The target is the cell division protein FtsK from Bacillaceae, possibly a single domain of it: MSDQYLSDEIAEKHYEEAKEFVIAMQAASVSMMQRRFRIGYMSAAKIIDCLEENGIIGPYEGSKPRKILIQK

The starting binder is a nanobody, numbered sequentially along its chain: QVQLVETGGGLVQTGGSLRLSCKASGRTSDIKAVGWFRQAPGKERDFVAKIVWRFDRITYADSVKGRFTISRDNASNMVYLLMNNLKPEDTAVYYCAAIDIGRAVFSRPKNYDYWGQGTQVTVSS

Backbone model:
């Protein structure tokens, strides 16, 4: 199984919980996903990409935090 | 519902170029993303490229990065895949596919709701 397929599967598995977590915390980062789900960087980054693509969080803003597009 | 039709496939020599087109019709206002996938004989359907309507986010598979370009024309409901510097390994049936219901991962073929019929691309040596 390739690393890409594994990261996609891990992201699919955790997506709904990640979405709820980010909305509740009103914050999103790769490190938050790594700690919350005890997963590696690639899988956590994929979760963040998915949250952005689905309109839960805004795009990367450099040093600024990600905007959370859904309010609790 | 959404209907998708691919065109532009064919036979081309190594190093050549083709442009695939995907025409979307029906309830196209609900589309979240369009992806191109390909399937070679005896292989699984593999991700090639996607474009996500939110922020116009574009992603390529590593094997095609730098050679393929995905683009869209909102006015005509068209999505294009420009394929340059083609190799025999690129030989496959190419499919366009669309997501309109919230799946999480847009590089998985299982998550796409609508599929075109496919167009054959054959790259000869």
């Amino acid at each position: 199984m390739s690393d890409q397929y594994l990261s996609d599967e891990i992201a699919e598995k955790h997506y709904e919980e990640a979405k709820e977590f980010v909305i509740a915390m009103q914050a999103a980062s790769v490190s938050m996903m790594q700690r919350r789900f005890r997963i590696g960087y690639m899988s956590a980054a994929k979760i963040i990409d998915c949250l952005e693509e689905n309109g839960i969080i805004g795009p990367y803003e450099g040093s600024k935090p990600r905007k959370i597009l859904i309010q609790k | 519902q959404v209907q998708l039709v691919e065109t532009g496939g064919g036979l081309v020599q190594t190093g050549g170029s083709l442009r695939l087109s995907c025409k979307a019709s029906g309830r196209t206002s609900d589309i979240k993303a369009v992806g191109w996938f390909r399937q070679a004989p005896g292989k699984e359907r593999d991700f090639v490229a996607k474009i996500v309507w939110r922020f116009d986010r574009i992603t390529y598979a590593d094997s095609v990065k730098g050679r393929f370009t995905i683009s869209r024309d909102n006015a005509s409901n068209m999505v294009y895949l420009l394929m340059n510097n083609l190799k025999p390994e690129d030989t496959a049936v190419y499919y366009c596919a669309a997501i309109d219901i919230g799946r999480a991962v847009f590089s998985r073929p299982k998550n796409y709701d609508y599929w075109g019929q496919g167009t054959q691309v054959t790259v000869s040596s």

Every structure here is modelled, and every outcome is a prediction drawn from those models rather than a measurement.

Q: The binder's R57, in CDR2, has no assignable contacts, as the starting design has no reliable pose. If we change R to T at position 57, do we lose predicted affinity?

A: No, predicted affinity is kept. T57 only grazes the target's E53, probably too little to matter. The starting sequence remains the working design.

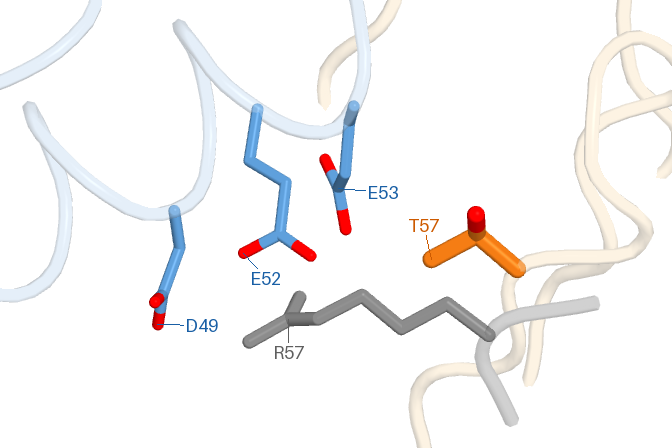
R to T at position 57, with the old side chain gray, the new one orange and the target's D49, E52 and E53 blue. Each close-up shows one of several predicted models, with close polar atoms joined by dashes; the text goes by what most predictions agree on, which may be fewer bonds.

Q: The binder's K50 and V52, in CDR2, also lack defined partners. For the mutant with K to F at position 50 and V to H at position 52, in which direction does predicted binding move?

A: Downward: predicted binding deteriorates, and both edits are dropped. The pose stays uncertain, so contacts offer no explanation, and neither edit can be singled out.

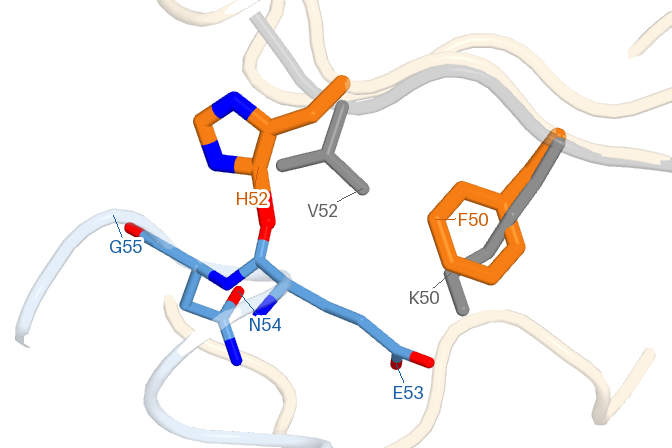
K to F at position 50 and V to H at position 52 near the target's E53, N54 and G55, with the old binder laid onto the new pose.

Q: The binder's F106, in CDR3, cannot yet be placed against the target. Does F to T at position 106 improve or worsen predicted binding?

A: It worsens predicted binding, so F106 stays. No trustworthy pose emerges, though a small polar side chain may simply offer less surface to bury than an aromatic ring.

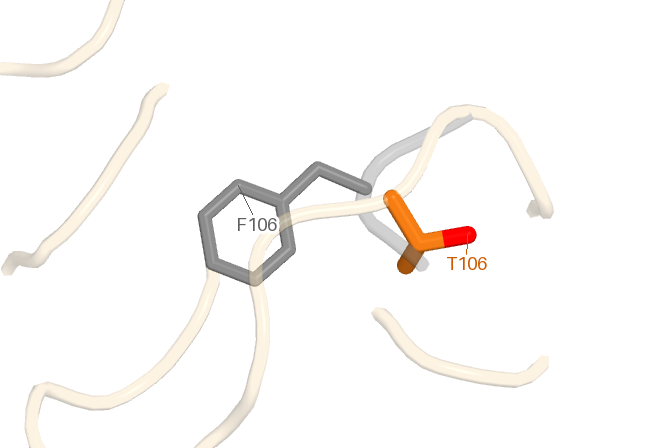
F to T at position 106, with the old binder laid onto the new pose and no target residue close enough to draw.

Q: The contacts of the binder's F55 in CDR2 and R108 in CDR3 are likewise unresolved. How do F to I at position 55 and R to G at position 108 together affect complex formation?

A: Complex formation is predicted to be disfavoured, and neither edit is kept. The mutant loses a ring and a positive charge, but without a settled pose we cannot tell which matters.

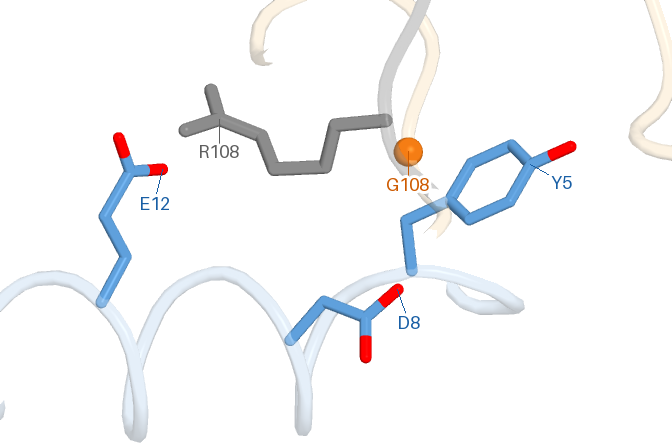
R to G at position 108, with the target's Y5, D8 and E12.

Q: The binder's S107, in CDR3, has no established contact. If we change S to Y at position 107, does predicted affinity fall?

A: No, we gain predicted affinity. Y107 rests against D8 in a target helix. The larger side chain plausibly reaches a surface that serine cannot, helping the binder settle. This mutant becomes the working design.

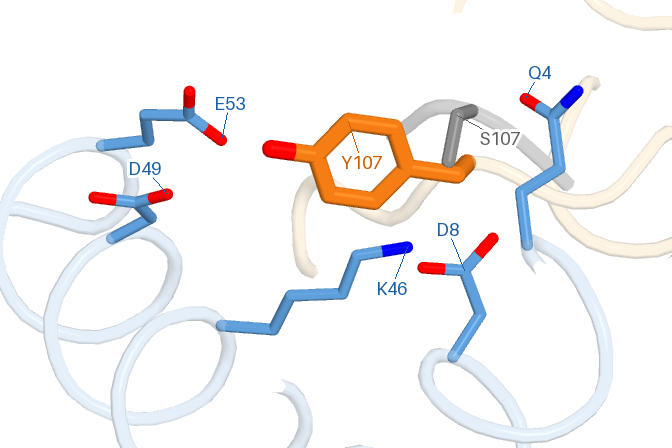
S to Y at position 107, with the target's Q4, D8, K46, D49 and E53.

Q: The binder's P109, in CDR3, lies against the target's Y5. Which way does predicted binding shift with P to F at position 109?

A: Downward: modelled binding weakens, and the pose becomes uncertain again. Proline may hold the loop in a useful shape, or phenylalanine may be too bulky beside the target's Y5. P109 is retained.

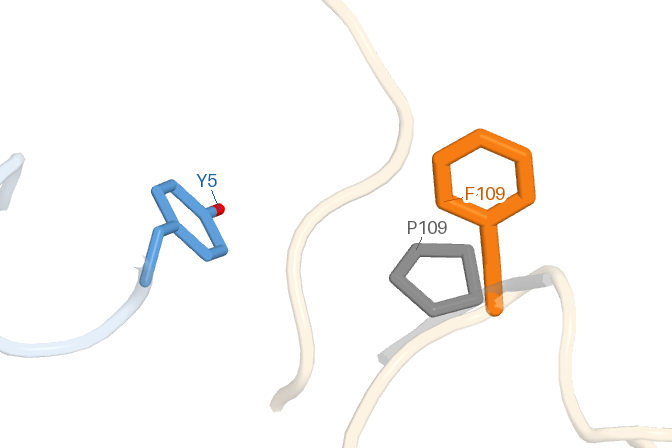
P to F at position 109, with the target's Y5.

Q: The binder's R54, in CDR2, touches G55 in a target loop. Can you tell whether R to I at position 54 helps or harms predicted binding?

A: It helps predicted binding. I54 packs against the target's helical E53 instead. The arginine had no salt bridge to lose, and a compact hydrophobic group may fit better along the glutamate's carbon stem. I54 joins Y107 in the working design.

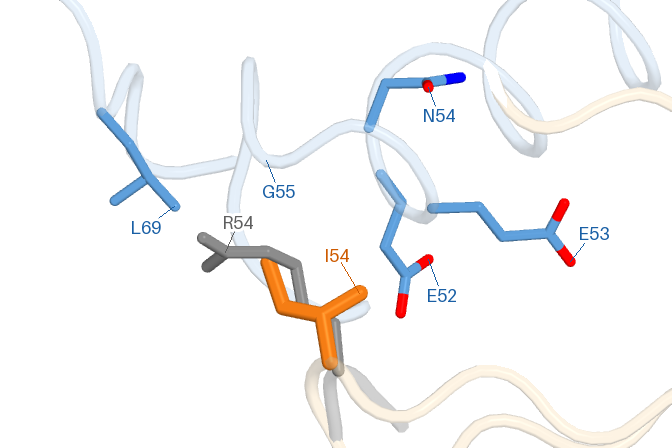
R to I at position 54, with the target's E52, E53, N54, G55 and L69.

Q: The binder's R57 now packs against the target's D49, E52 and E53 and forms salt bridges with each. What is the outcome of R to H at position 57 for complex formation?

A: Complex formation is predicted to be less favourable, so R57 stays. H57 touches the same acidic residues, but a hydrogen bond to the target's E53 replaces the salt bridges. A rigid, mostly neutral ring may sit poorly among these charges.

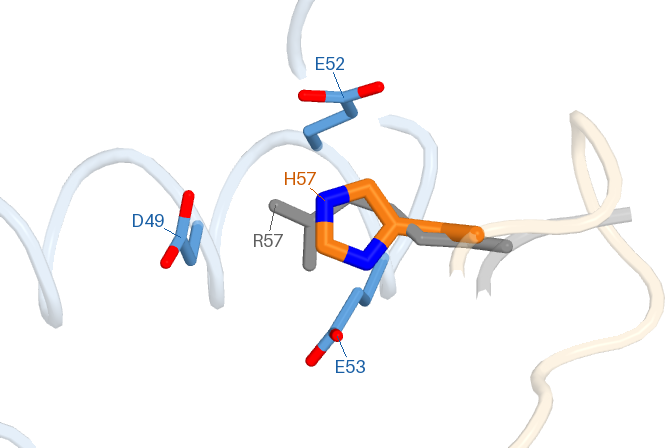
R to H at position 57, with the target's D49, E52 and E53.

Q: The binder's F55 covers the target's E52 and the loop residues G58 and P59. If we change F to G at position 55, do we lose predicted affinity?

A: Yes, predicted affinity falls sharply. The glycine makes no lasting contact, and the binder's I54 loses the target's E53, although the binder's R108 picks up the target's D8. The ring probably both buries target surface and steadies CDR2. The edit is discarded.

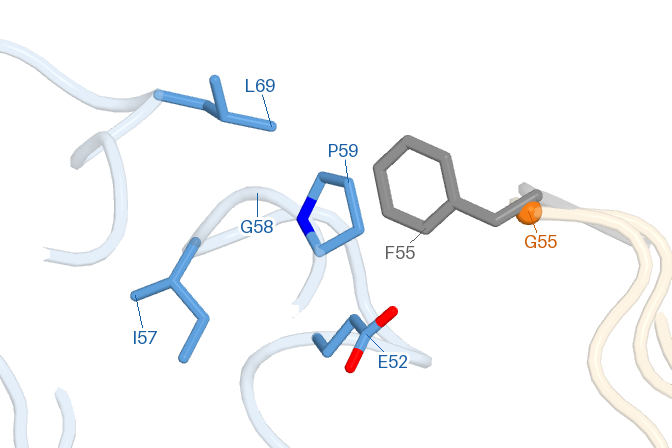
F to G at position 55, with the target's E52, I57, G58, P59 and L69.

Q: The binder's Y107 packs against the target's D8 and K46 and hydrogen bonds to its E53. For the mutant with Y to F at position 107, indicate the direction of any change in predicted binding.

A: There is no clear change in predicted binding. F107 gives up the hydrogen bond but keeps the packing and adds the target's C50, while the binder's R108 reaches the target's D8. The hydroxyl seems dispensable, or the extra packing offsets its loss. The working design keeps Y107.

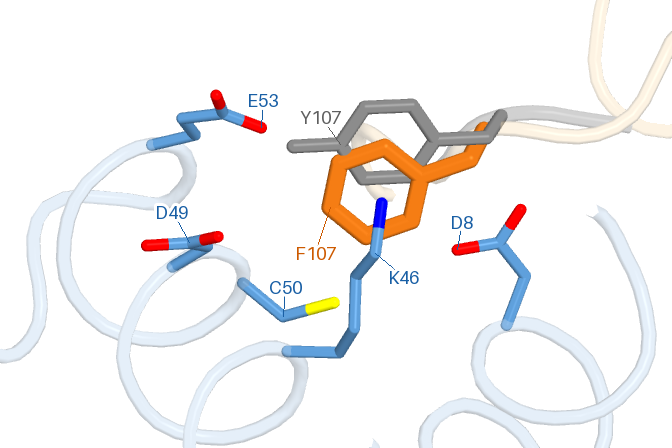
Y to F at position 107, with the target's D8, K46, D49, C50 and E53.

Q: In CDR3, the binder's R108 lies against the target's Y5 and E9 and forms a salt bridge with its E12, which the binder's N111 just brushes. Do R to L at position 108 and N to K at position 111 improve or worsen predicted binding?

A: They worsen predicted binding and are not adopted. L108 packs against the target's Y5, D8, E9 and E12. The binder's K110 and K111 both form salt bridges with that E12, and its Y107 hydrogen bonds to the target's D49. These gains leave the decline unexplained, though leucine may suit so acidic a surface poorly.

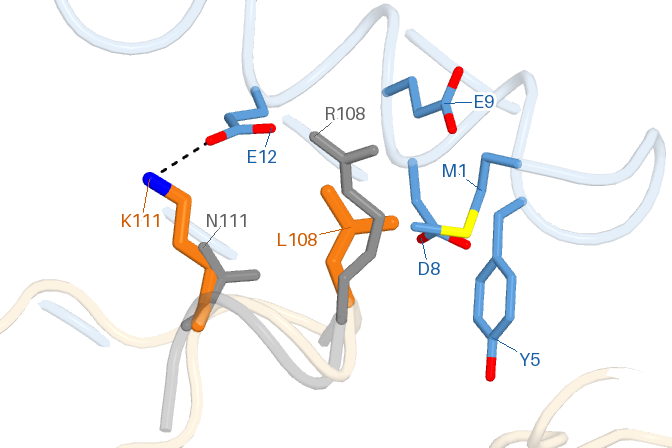
R to L at position 108 and N to K at position 111, with the target's Y5, D8, E9 and E12.

Q: The binder's F55 contacts the target's E52, G58 and P59, and its R108 contacts the target's Y5, E9 and E12. Predict the effect on complex formation of F to Y at position 55 with R to L at position 108.

A: Complex formation is predicted to be disfavoured, and the working design stands. Y55 misses the target's G58, while L108 trades the salt bridge for packing on the target's D8. The binder's V105 loses its backbone hydrogen bond to the target's N54. New links from the binder's K32, A104 and K110 to the target's N54, Y15 and E12, respectively, apparently fail to compensate. Either edit could be responsible.

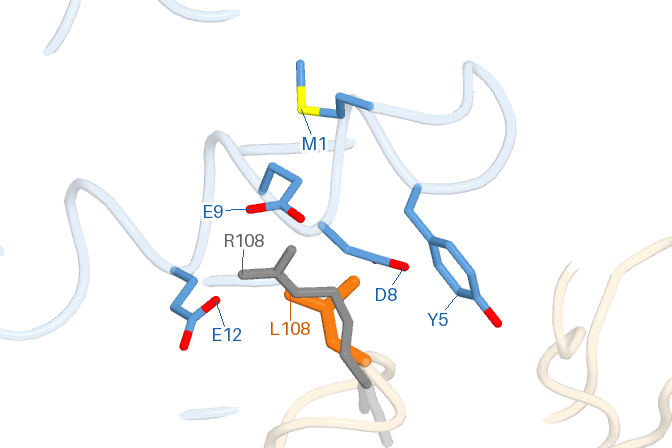
R to L at position 108, with the target's M1, Y5, D8, E9 and E12.

Q: The binder's A104, in CDR3, makes only glancing contact with the target's N54. If we change A to V at position 104, is predicted affinity lost?

A: No, predicted affinity rises. V104 packs against Y15 in a target helix, its branched side chain likely covering aromatic surface that alanine leaves exposed. The working design now carries I54, V104 and Y107.

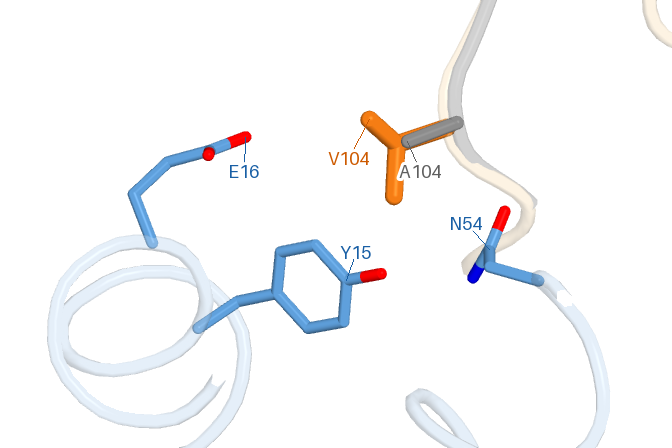
A to V at position 104, with the target's Y15, E16 and N54.

Q: The binder's R57 still forms salt bridges with the target's D49, E52 and E53. In which direction, if any, does R to A at position 57 move predicted binding?

A: In neither: predicted binding is about the same, and R57 remains. A57 only skims the target's E52 and E53. The salt bridges may barely repay the cost of stripping water from the charges. Histidine's earlier penalty therefore probably reflects an awkward fit more than lost charge.

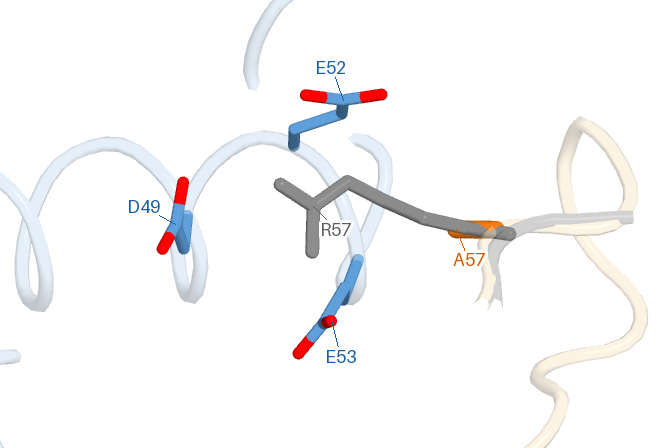
R to A at position 57, with the target's D49, E52 and E53.

Q: The binder's F55 now touches the target's L69 as well as E52, G58 and P59. The binder's V105, in CDR3, packs against the target's E53 and N54, with a backbone hydrogen bond to the latter. Do F to Y at position 55 and V to P at position 105 strengthen or weaken predicted binding?

A: They weaken predicted binding, so both are set aside. Y55 keeps only the target's E52 and P59. P105, which has no backbone NH to donate, keeps only the target's E53. The binder's T59 and Y107 lose hydrogen bonds to that E53, while its K32 gains one to the target's N54. Both edits plausibly loosen the fit, but their effects cannot be separated.

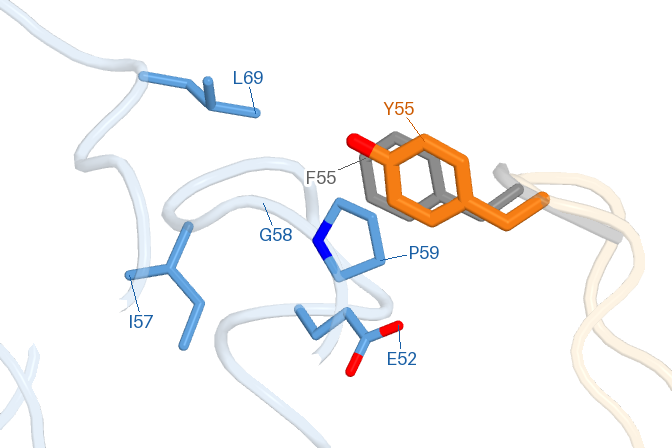
F to Y at position 55, with the target's E52, I57, G58, P59 and L69.

Q: With the binder's F55 resting on the target's E52, G58, P59 and L69, what does F to I at position 55 alone do to complex formation?

A: Complex formation is predicted to be strongly disfavoured. I55 touches only the target's E53. The binder's I54 and V105 lose their packing on that residue, and its R57 stops packing on the target's D49. Hydrophobicity alone seems insufficient: the target's loop appears to need a flat ring. F55 stays.

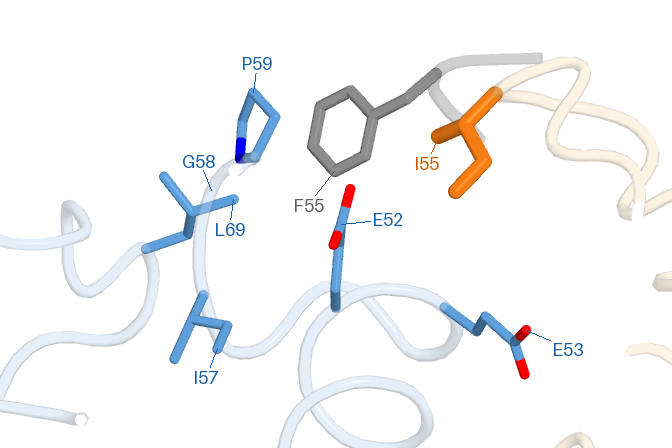
F to I at position 55, with the target's E52, E53, G58, P59 and L69.

Q: The binder's R103, in CDR3, scarcely reaches the target's N54. If we change R to K at position 103, does predicted affinity drop?

A: No, predicted affinity holds. K103 is just as marginal beside the target's N54, and swapping like charges at the rim probably changes little. The edit is not carried forward.

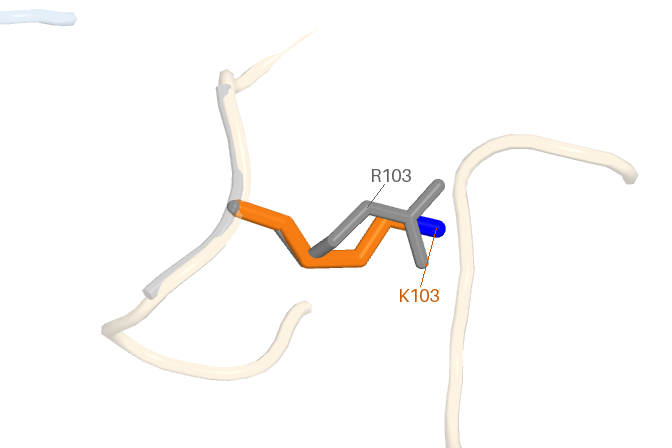
R to K at position 103, with no target residue close enough to draw.

Q: The binder's R57 pairs with the target's D49, E52 and E53, while its Y107 touches the target's D8 and K46 and hydrogen bonds to E53. Which way does predicted binding go with R to K at position 57 and Y to H at position 107?

A: Upward: predicted binding improves, and this mutant becomes the working design. K57 keeps salt bridges to the target's D49 and E53 and packs against its E52 and E53. H107 touches only the target's D8, and the binder's T59 loses its hydrogen bond to the target's E53. The thinner contacts do not explain the gain, and neither edit can take sole credit.

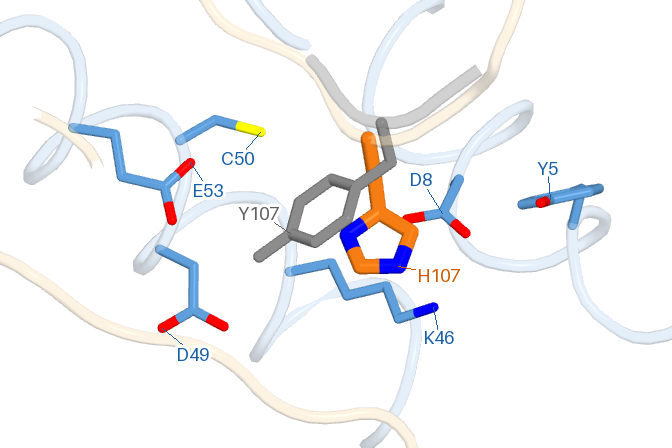
Y to H at position 107, with the target's Y5, D8, K46, D49, C50 and E53.

Q: Which design is best overall?

A: The last working design, which carries I54, K57, V104 and H107. It has a confidently modelled interface and is predicted to bind far better than the start.

Its sequence is: QVQLVETGGGLVQTGGSLRLSCKASGRTSDIKAVGWFRQAPGKERDFVAKIVWIFDKITYADSVKGRFTISRDNASNMVYLLMNNLKPEDTAVYYCAAIDIGRVVFHRPKNYDYWGQGTQVTVSS

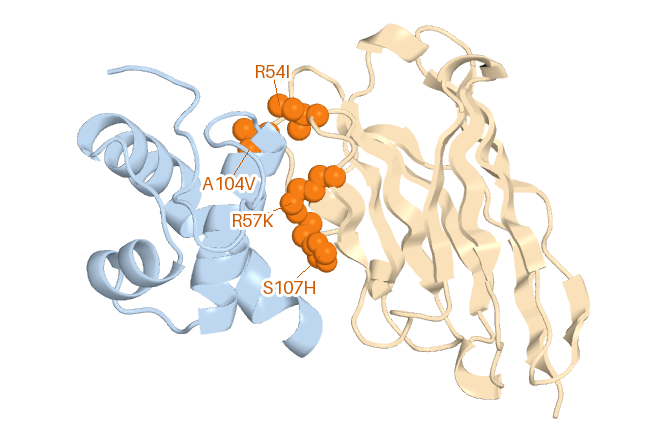
The whole final complex, with the target pale blue, the binder pale orange and the side chains that differ from the start as orange spheres.

Q: What does this target want from a binder?

A: The predictions favour nonpolar packing supported by positive charges against a largely acidic surface. In CDR2, they most clearly favour phenylalanine at position 55, over the target's E52, G58 and P59. The binder's hydrophobic V52 and I54 pack on the target's E53, which also pairs with the binder's K50 and K57. Charge at position 57 looks optional.

In CDR3, they favour valine at 104 against the target's Y15, and a ring at 107 against its D8. The binder's V105 supplies a backbone hydrogen bond to the target's N54, and its F106 covers the target's E12, Y15 and C50. The binder's R108 pairs with the target's E12, and its P109 rests on the target's Y5. Framework residues E44, R45, D46 and F47, never edited, hydrogen bond to the target's S2, Q4 and Y5.

The models argue most strongly against glycine or isoleucine at binder position 55, and also against histidine at 57, threonine at 106 and phenylalanine at 109. Tyrosine at 55, proline at 105 and replacements of K50, V52, R108 or N111 fare worse only as tested, in pairs, so those warnings are less certain.